Side-chain substitutions in a nanobody against a GIY-YIG nuclease family protein

A surface that mixes aromatic and aliphatic side chains with acidic loops and exposed backbone poses two problems: a binder must cover the nonpolar groups, and it must replace the hydrogen bonds that buried polar groups once made with water. The target here, a bacterial GIY-YIG nuclease family protein, offered such a surface. All structures and binding effects described were predicted by computation rather than measured.

Target sequence: MDGYYVYILASRRHGTLYVGVTNDLIRRVYEHREKLLKSFTSRHDVTRLVYFETFDDPLSAITREKQIKGWKRDYKVNIIEQSNPYWTDLYPTLV

Starting nanobody sequence: ELQLVESGGGLVQAGGSLTVSCAASGWTFRLLSMGWSRQAPGKERELVAAILLLGITKYADTVKGRFTISRDNAKNTLYLQMNSLKPEDTAMYYCAKFRDFFGTEPDYWGQGTQVTVSG

The two are predicted to dock like this:
Amino acid sequence: MDGYYVYILASRRHGTLYVGVTNDLIRRVYEHREKLLKSFTSRHDVTRLVYFETFDDPLSAITREKQIKGWKRDYKVNIIEQSNPYWTDLYPTLV
Amino acid sequence: ELQLVESGGGLVQAGGSLTVSCAASGWTFRLLSMGWSRQAPGKERELVAAILLLGITKYADTVKGRFTISRDNAKNTLYLQMNSLKPEDTAMYYCAKFRDFFGTEPDYWGQGTQVTVSG
Repeated sequence: MDGYYVYILASRRHGTLYVGVTNDLIRRVYEHREKLLKSFTSRHDVTRLVYFETFDDPLSAITREKQIKGWKRDYKVNIIEQSNPYWTDLYPTLV
Repeated sequence: ELQLVESGGGLVQAGGSLTVSCAASGWTFRLLSMGWSRQAPGKERELVAAILLLGITKYADTVKGRFTISRDNAKNTLYLQMNSLKPEDTAMYYCAKFRDFFGTEPDYWGQGTQVTVSG
């Protein structure tokens, strides 16, 4: 597992959003889905992986995560819908 | 370390066929949206074909019907099958990965493999 990922989870289409960064996308999303993390995502069922970006270094990924976290909701919705207009859960295609 | 290594380029006569390959290592291959770009002498690099995370393929108009992109996740390999080759297809062909899965702009490239179409 190498590389770095900025990702967005959703509770449902146009639902609650969570932005995160990780060096192991599959494991991190698994942890959210299984509620292994006592966190915002476990309390609000925010487990659908709807978007992610890949990076070759951690500074770029962290910078991008902070940028996306700071966006207005409409901007986050826009990047999701450019590629994933139906907010399909991407996680099953990765495992 | 992430690596993208192209192979399979060479000389081919007009009307012929050629397959170029890209071996990927370092990343989890099935998480990548990938594609092929090419650069002819004196021209800008152009995206030729992409294969996105959900299996969606895209092609430049100049290669539609002649080129086919595919991937083999078990072998961590991306392919470009090129048929009915023309002299204007002569270029350095680069394997690329996209930052995002919808494939707008590549952000990492291999070293390239030369394809030369004569006649």

Numbering runs sequentially along each chain, not by an antibody convention, and all substitutions were in the binder. Initially, the binder's Trp27 and Leu31 in CDR1, Leu53 and Leu54 in CDR2, and Phe101 and Phe102 in CDR3 supplied most of the packing. Its residues 97 to 99 hydrogen-bonded to target Thr54, on a strand.

The first design, L32F, was expected to reduce affinity. Binder Leu32 had only grazed target Thr54, and with phenylalanine there the complex could not be modelled reliably. The ring may have lacked room, and the starting sequence remained the current lead.

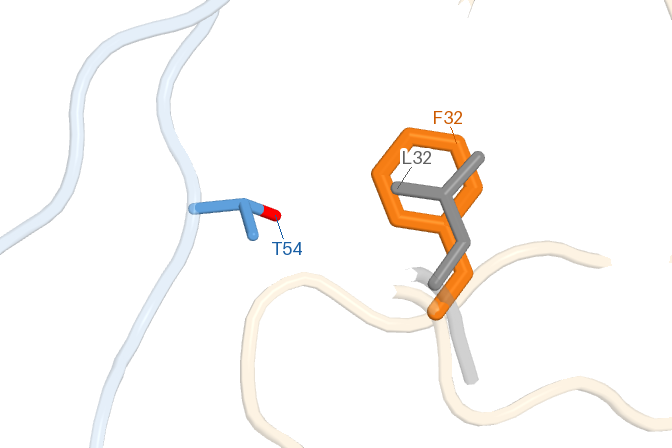
L32F is shown near target Thr54, with the old side chain gray, the new one orange and the target blue. Only one of the repeated predictions is pictured each time, with dashes for its possible hydrogen bonds; only those that persist from model to model count as bonds in the text.

With F101P, predicted affinity increased greatly. Binder Phe101 had lain against target Tyr51, Ser83, Asn84 and Leu90, whereas proline kept only Tyr51 and Ser83. Elsewhere, binder Trp27 gained a hydrogen bond to target Tyr5, and the backbone of binder Thr28 gained one to target Asp2. Proline restricts backbone rotation, so it may have held CDR3 in a shape that seated the whole nanobody better. This design became the current lead.

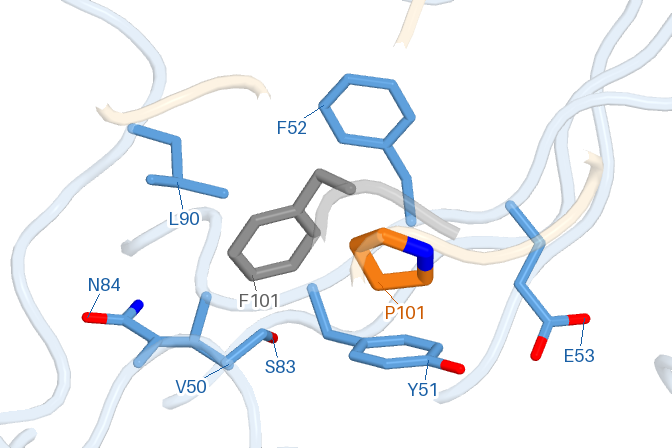
F101P is shown with target Tyr51, Ser83, Asn84 and Leu90.

W27G/D100Y was far less likely to bind, by the model, and gave no dependable complex. Glycine removed an indole that had touched target Asp2, Gly3, Tyr5 and Thr54, while binder Asp100 had merely brushed target Glu53. Loss of the ring seemed the likelier cause, although the substitutions were not separated.

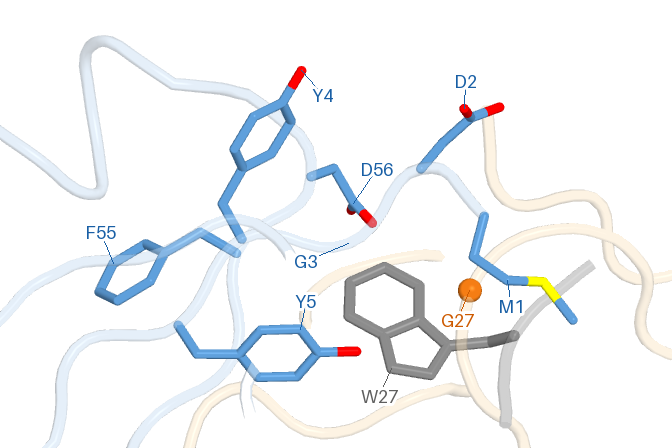
W27G is shown with target Asp2, Gly3, Tyr5 and Phe55.

Predicted affinity decreased sharply for W27T/T28N. Threonine scarcely reached target Gly3 and Tyr5, and asparagine lost the hydrogen bonds from binder Thr28 to target Asp2. Small polar side chains apparently could not replace this combination of broad packing and directed bonds.

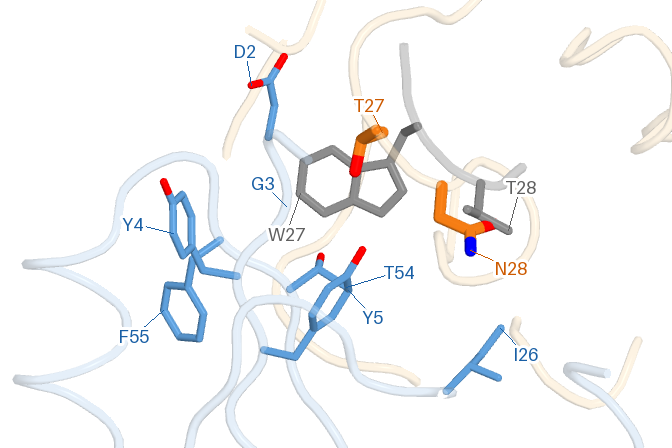
W27T/T28N is shown with target Asp2, Gly3, Tyr5 and Ile26.

L54K/K97H was expected to reduce affinity greatly, and its placement on the target was uncertain. Lysine put a charge where binder Leu54 had met nonpolar target Leu90. Histidine, shorter than binder Lys97, may have been unable to reproduce its hydrogen bonds to target Thr54. Either change could have been responsible.

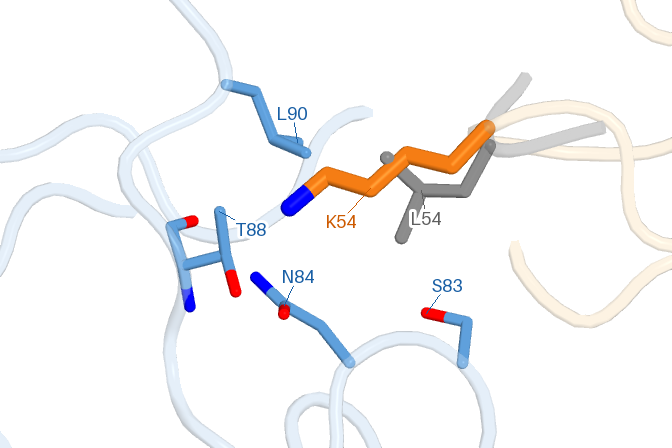
L54K, overlaid on the earlier design's pose, is shown with target Ser83, Asn84, Thr88 and Leu90.

For L31M/L54S, predicted affinity decreased steeply. Methionine preserved much of binder Leu31's packing, including target Tyr5, Ile26 and Leu94, but serine gave up the contact with target Leu90. Binder Trp27 also lost its hold on target Tyr5. These losses offered a plausible explanation without singling out either substitution.

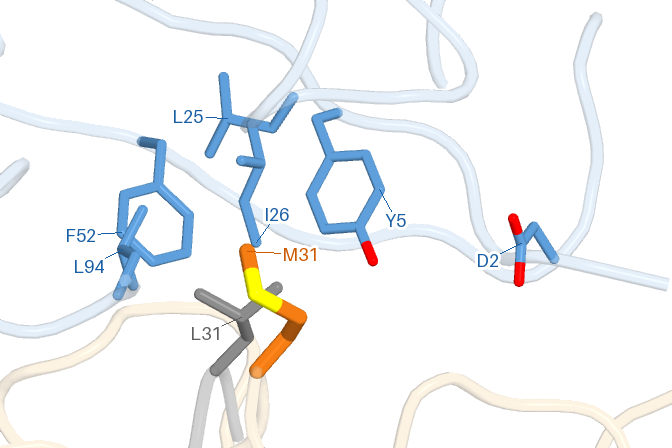
L31M is shown with target Tyr5, Leu25, Ile26 and Leu94.

R30V/L31W made binding much less likely, by the model, and no credible arrangement emerged. Valine's side chain could not supply the hydrogen bond from binder Arg30 to the backbone of target Leu94, and tryptophan may have overfilled the space occupied by binder Leu31.

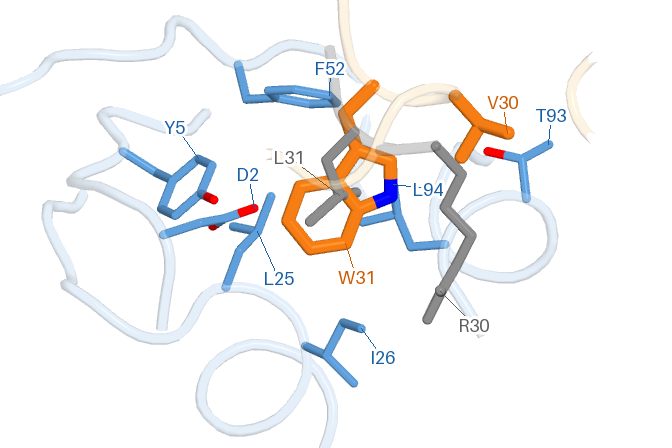
R30V/L31W is shown with target Tyr5, Ile26, Phe52 and Leu94.

F98H/R99Y brought a large decrease in predicted affinity and left the binding geometry unresolved. Both original residues had bonded to target Thr54 through their backbones, and binder Arg99 had also rested on target Phe55. Because those backbone groups remained, the new side chains may have acted by altering the loop's shape.

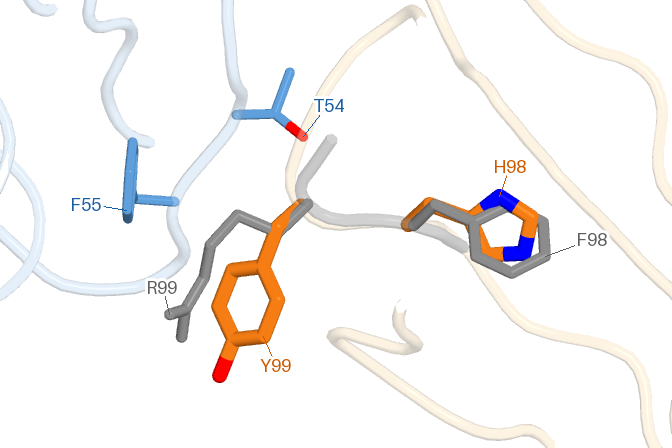
F98H/R99Y, overlaid on the earlier design's pose, is shown with target Thr54 and Phe55.

The design P101N/F102Y was expected to reduce affinity. Asparagine formed a hydrogen bond to the backbone of target Phe52, and tyrosine formed one to that of target Ile79, but neither retained packing against target Ser83. The added bonds perhaps failed to repay the loss of proline's rigidity and the cost of stripping water from polar groups.

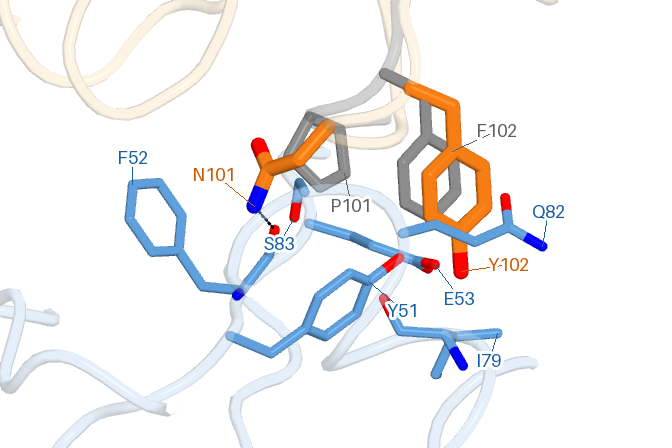
P101N/F102Y is shown with target Tyr51, Phe52, Ile79 and Ser83.

L53W was far less likely to bind, by the model. Binder Leu53 had touched target Phe52, and tryptophan extended this to target Leu90 and Leu94. However, binder Trp27 lost its contacts with target Asp2 and Gly3 and its hydrogen bond to target Tyr5. Broader packing in CDR2 seemed to come at the expense of CDR1.

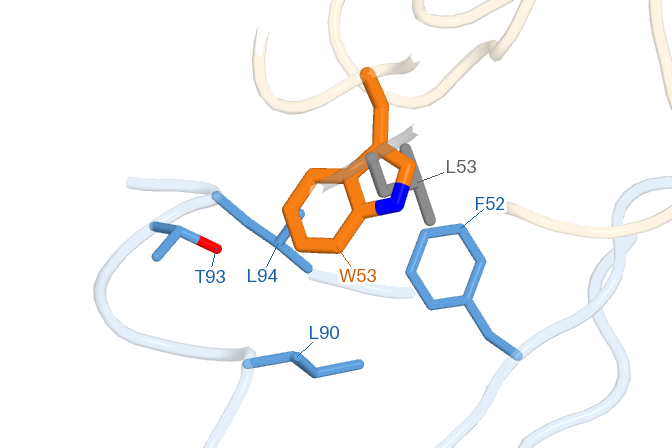
L53W is shown with target Phe52, Leu90, Thr93 and Leu94.

With R99S/F102Y, predicted affinity decreased greatly, and the complex could not be placed with confidence. Serine was probably too short to cover target Phe55 as arginine had, while tyrosine added a hydroxyl near target Ile79. Binder Tyr102 had allowed a defined complex in P101N/F102Y, which cast suspicion on the serine without proving it responsible.

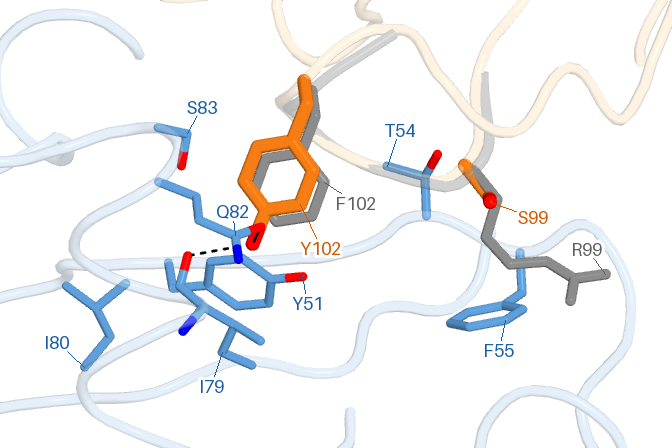
R99S/F102Y is shown with target Tyr51, Thr54, Phe55 and Ile79.

L52N was expected to reduce affinity. Neither side chain made a lasting target contact, yet binder Phe102 lost its packing against target Tyr51 and Gln82. The effect was presumably indirect, with leucine helping to support the binding loops.

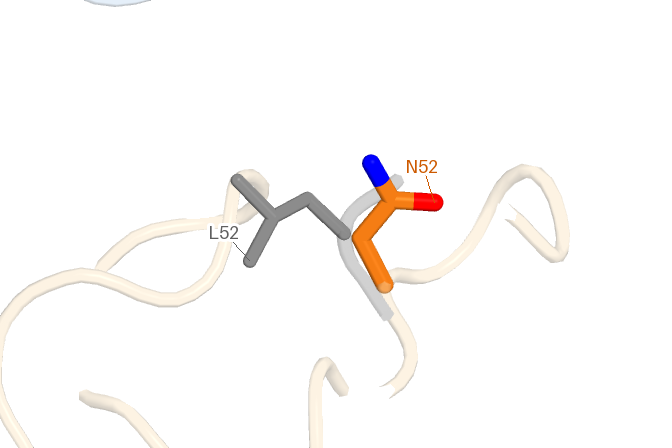
L52N is shown with no target residue near enough to draw.

L53W/F102L left predicted affinity about unchanged, and the current lead stayed. Tryptophan now lay against target Tyr51, Phe52, Ser83 and Leu90, while leucine kept target Gln82 and Ser83 but relinquished Tyr51 and Ile79. Binder Trp27 again lost its bond to target Tyr5. Comparison with L53W alone showed that F102L offset the predicted penalty, possibly by making room for the indole.

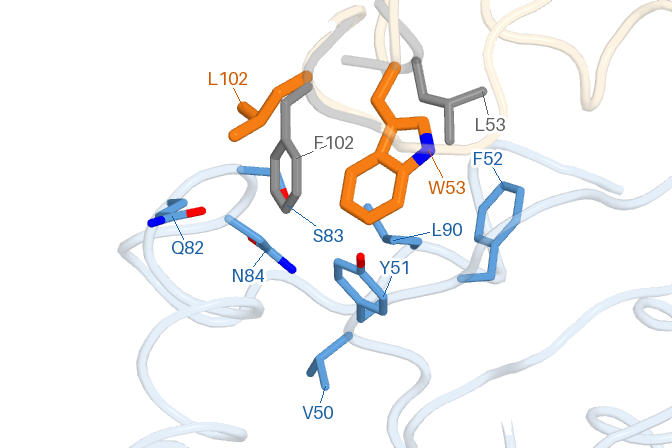
L53W/F102L is shown with target Tyr51, Phe52, Gln82, Ser83 and Leu90.

M34I/Y108H was expected to enhance affinity. Binder Tyr108 had hardly reached target Asp56, whereas histidine hydrogen-bonded to this acidic loop residue. Binder Leu53 also gained contact with target Leu90. Binder position 34 made no persistent target contact before or after, although an internal contribution could not be excluded. Both substitutions joined F101P in the current lead.

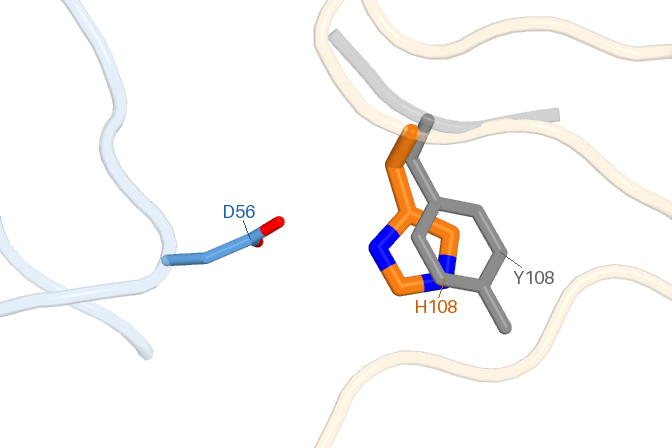
Y108H is shown with target Asp56.

W27Q caused a large decrease in predicted affinity. In the current lead, the indole spanned target Gly3, Tyr5, Thr54, Phe55 and Asp56 and hydrogen-bonded to Tyr5. Glutamine packed only against Gly3 and bonded to Asp56, suggesting that a polar contact could not stand in for the aromatic surface.

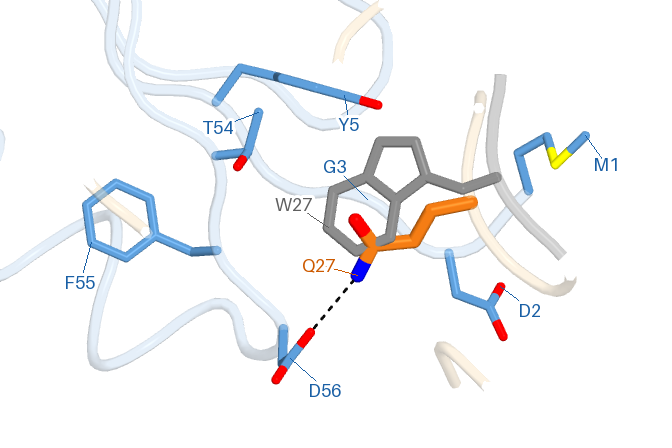
W27Q is shown with target Gly3, Tyr5, Thr54, Phe55 and Asp56.

W27F was less likely to bind, by the model. Phenylalanine retained target Gly3, Tyr5 and Thr54 but lost Phe55, Asp56 and the hydrogen bond. Its penalty was milder than glutamine's, consistent with a smaller ring doing part of tryptophan's work.

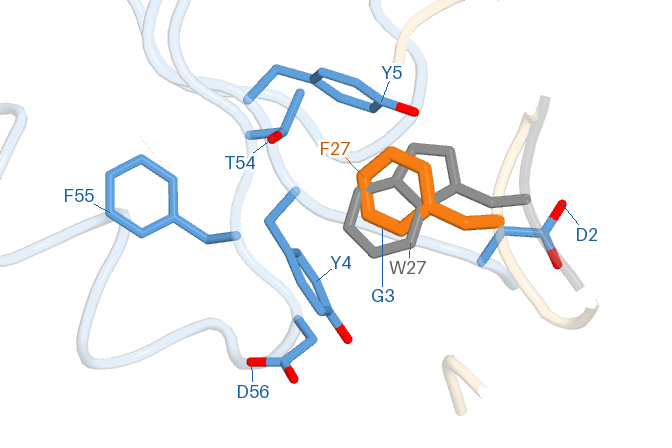
W27F is shown with target Gly3, Tyr5, Thr54, Phe55 and Asp56.

Predicted affinity increased with L31F/F102V. Phenylalanine met the same target residues as leucine had, Tyr5, Ile26 and Leu94, perhaps filling that nonpolar patch more fully. Valine kept target Gln82 and Ser83 while releasing Tyr51 and Ile79. The contacts alone did not explain the gain or assign it to either substitution, and both were carried forward.

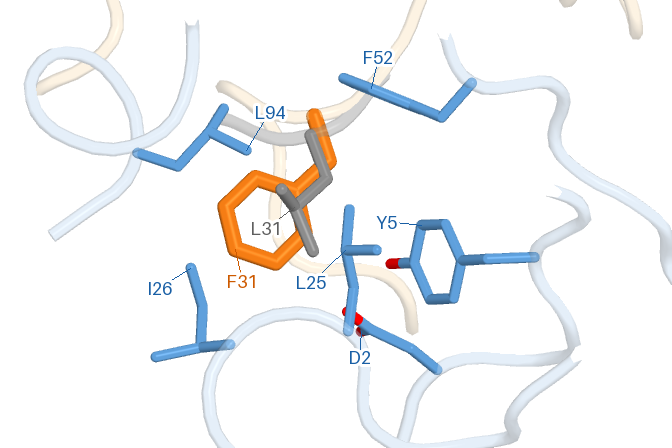
L31F is shown with target Tyr5, Ile26, Phe52 and Leu94.

The best design overall was L31F/M34I/F101P/F102V/Y108H. Its interface was modelled with confidence, and its predicted affinity was far higher than that of the starting nanobody.

Final sequence: ELQLVESGGGLVQAGGSLTVSCAASGWTFRFLSIGWSRQAPGKERELVAAILLLGITKYADTVKGRFTISRDNAKNTLYLQMNSLKPEDTAMYYCAKFRDPVGTEPDHWGQGTQVTVSG

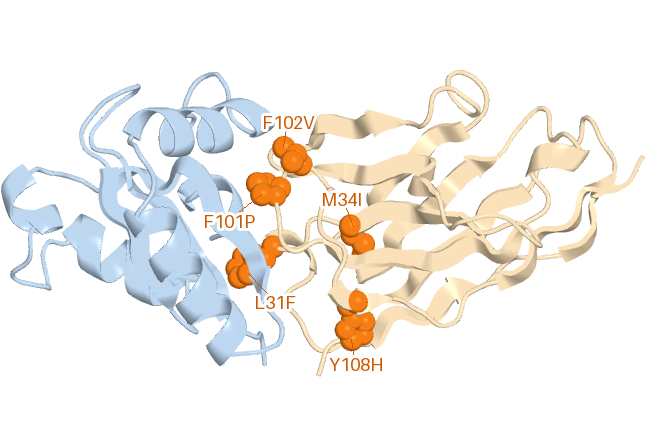
The final complex is shown with the target pale blue, the binder pale orange and the side chains that differ from the start as orange spheres.

For this target, the predictions favored a CDR1 with tryptophan at position 27 to cover and hydrogen-bond to target Tyr5, and a nonpolar residue at 31, phenylalanine in the best design. Alongside these, binder Thr28 bonded to target Asp2, and binder Arg30 to the backbone of target Leu94. In CDR2 they favored leucines, at 53 and 54 for the patch around target Phe52 and Leu90, and at 52 probably for support. In CDR3 they favored preserving the bonds from residues 97 to 99 to target Thr54 and placing proline at 101. Valine at 102 and a histidine at 108 facing target Asp56 were supported only as members of pairs.

The predictions disfavored shrinking binder Trp27, making the CDR2 leucines polar, disturbing the segment bonded to target Thr54, and adding bulk alone at binder position 32 or 53. They often gave no reward for a new contact when existing ones were lost along with it.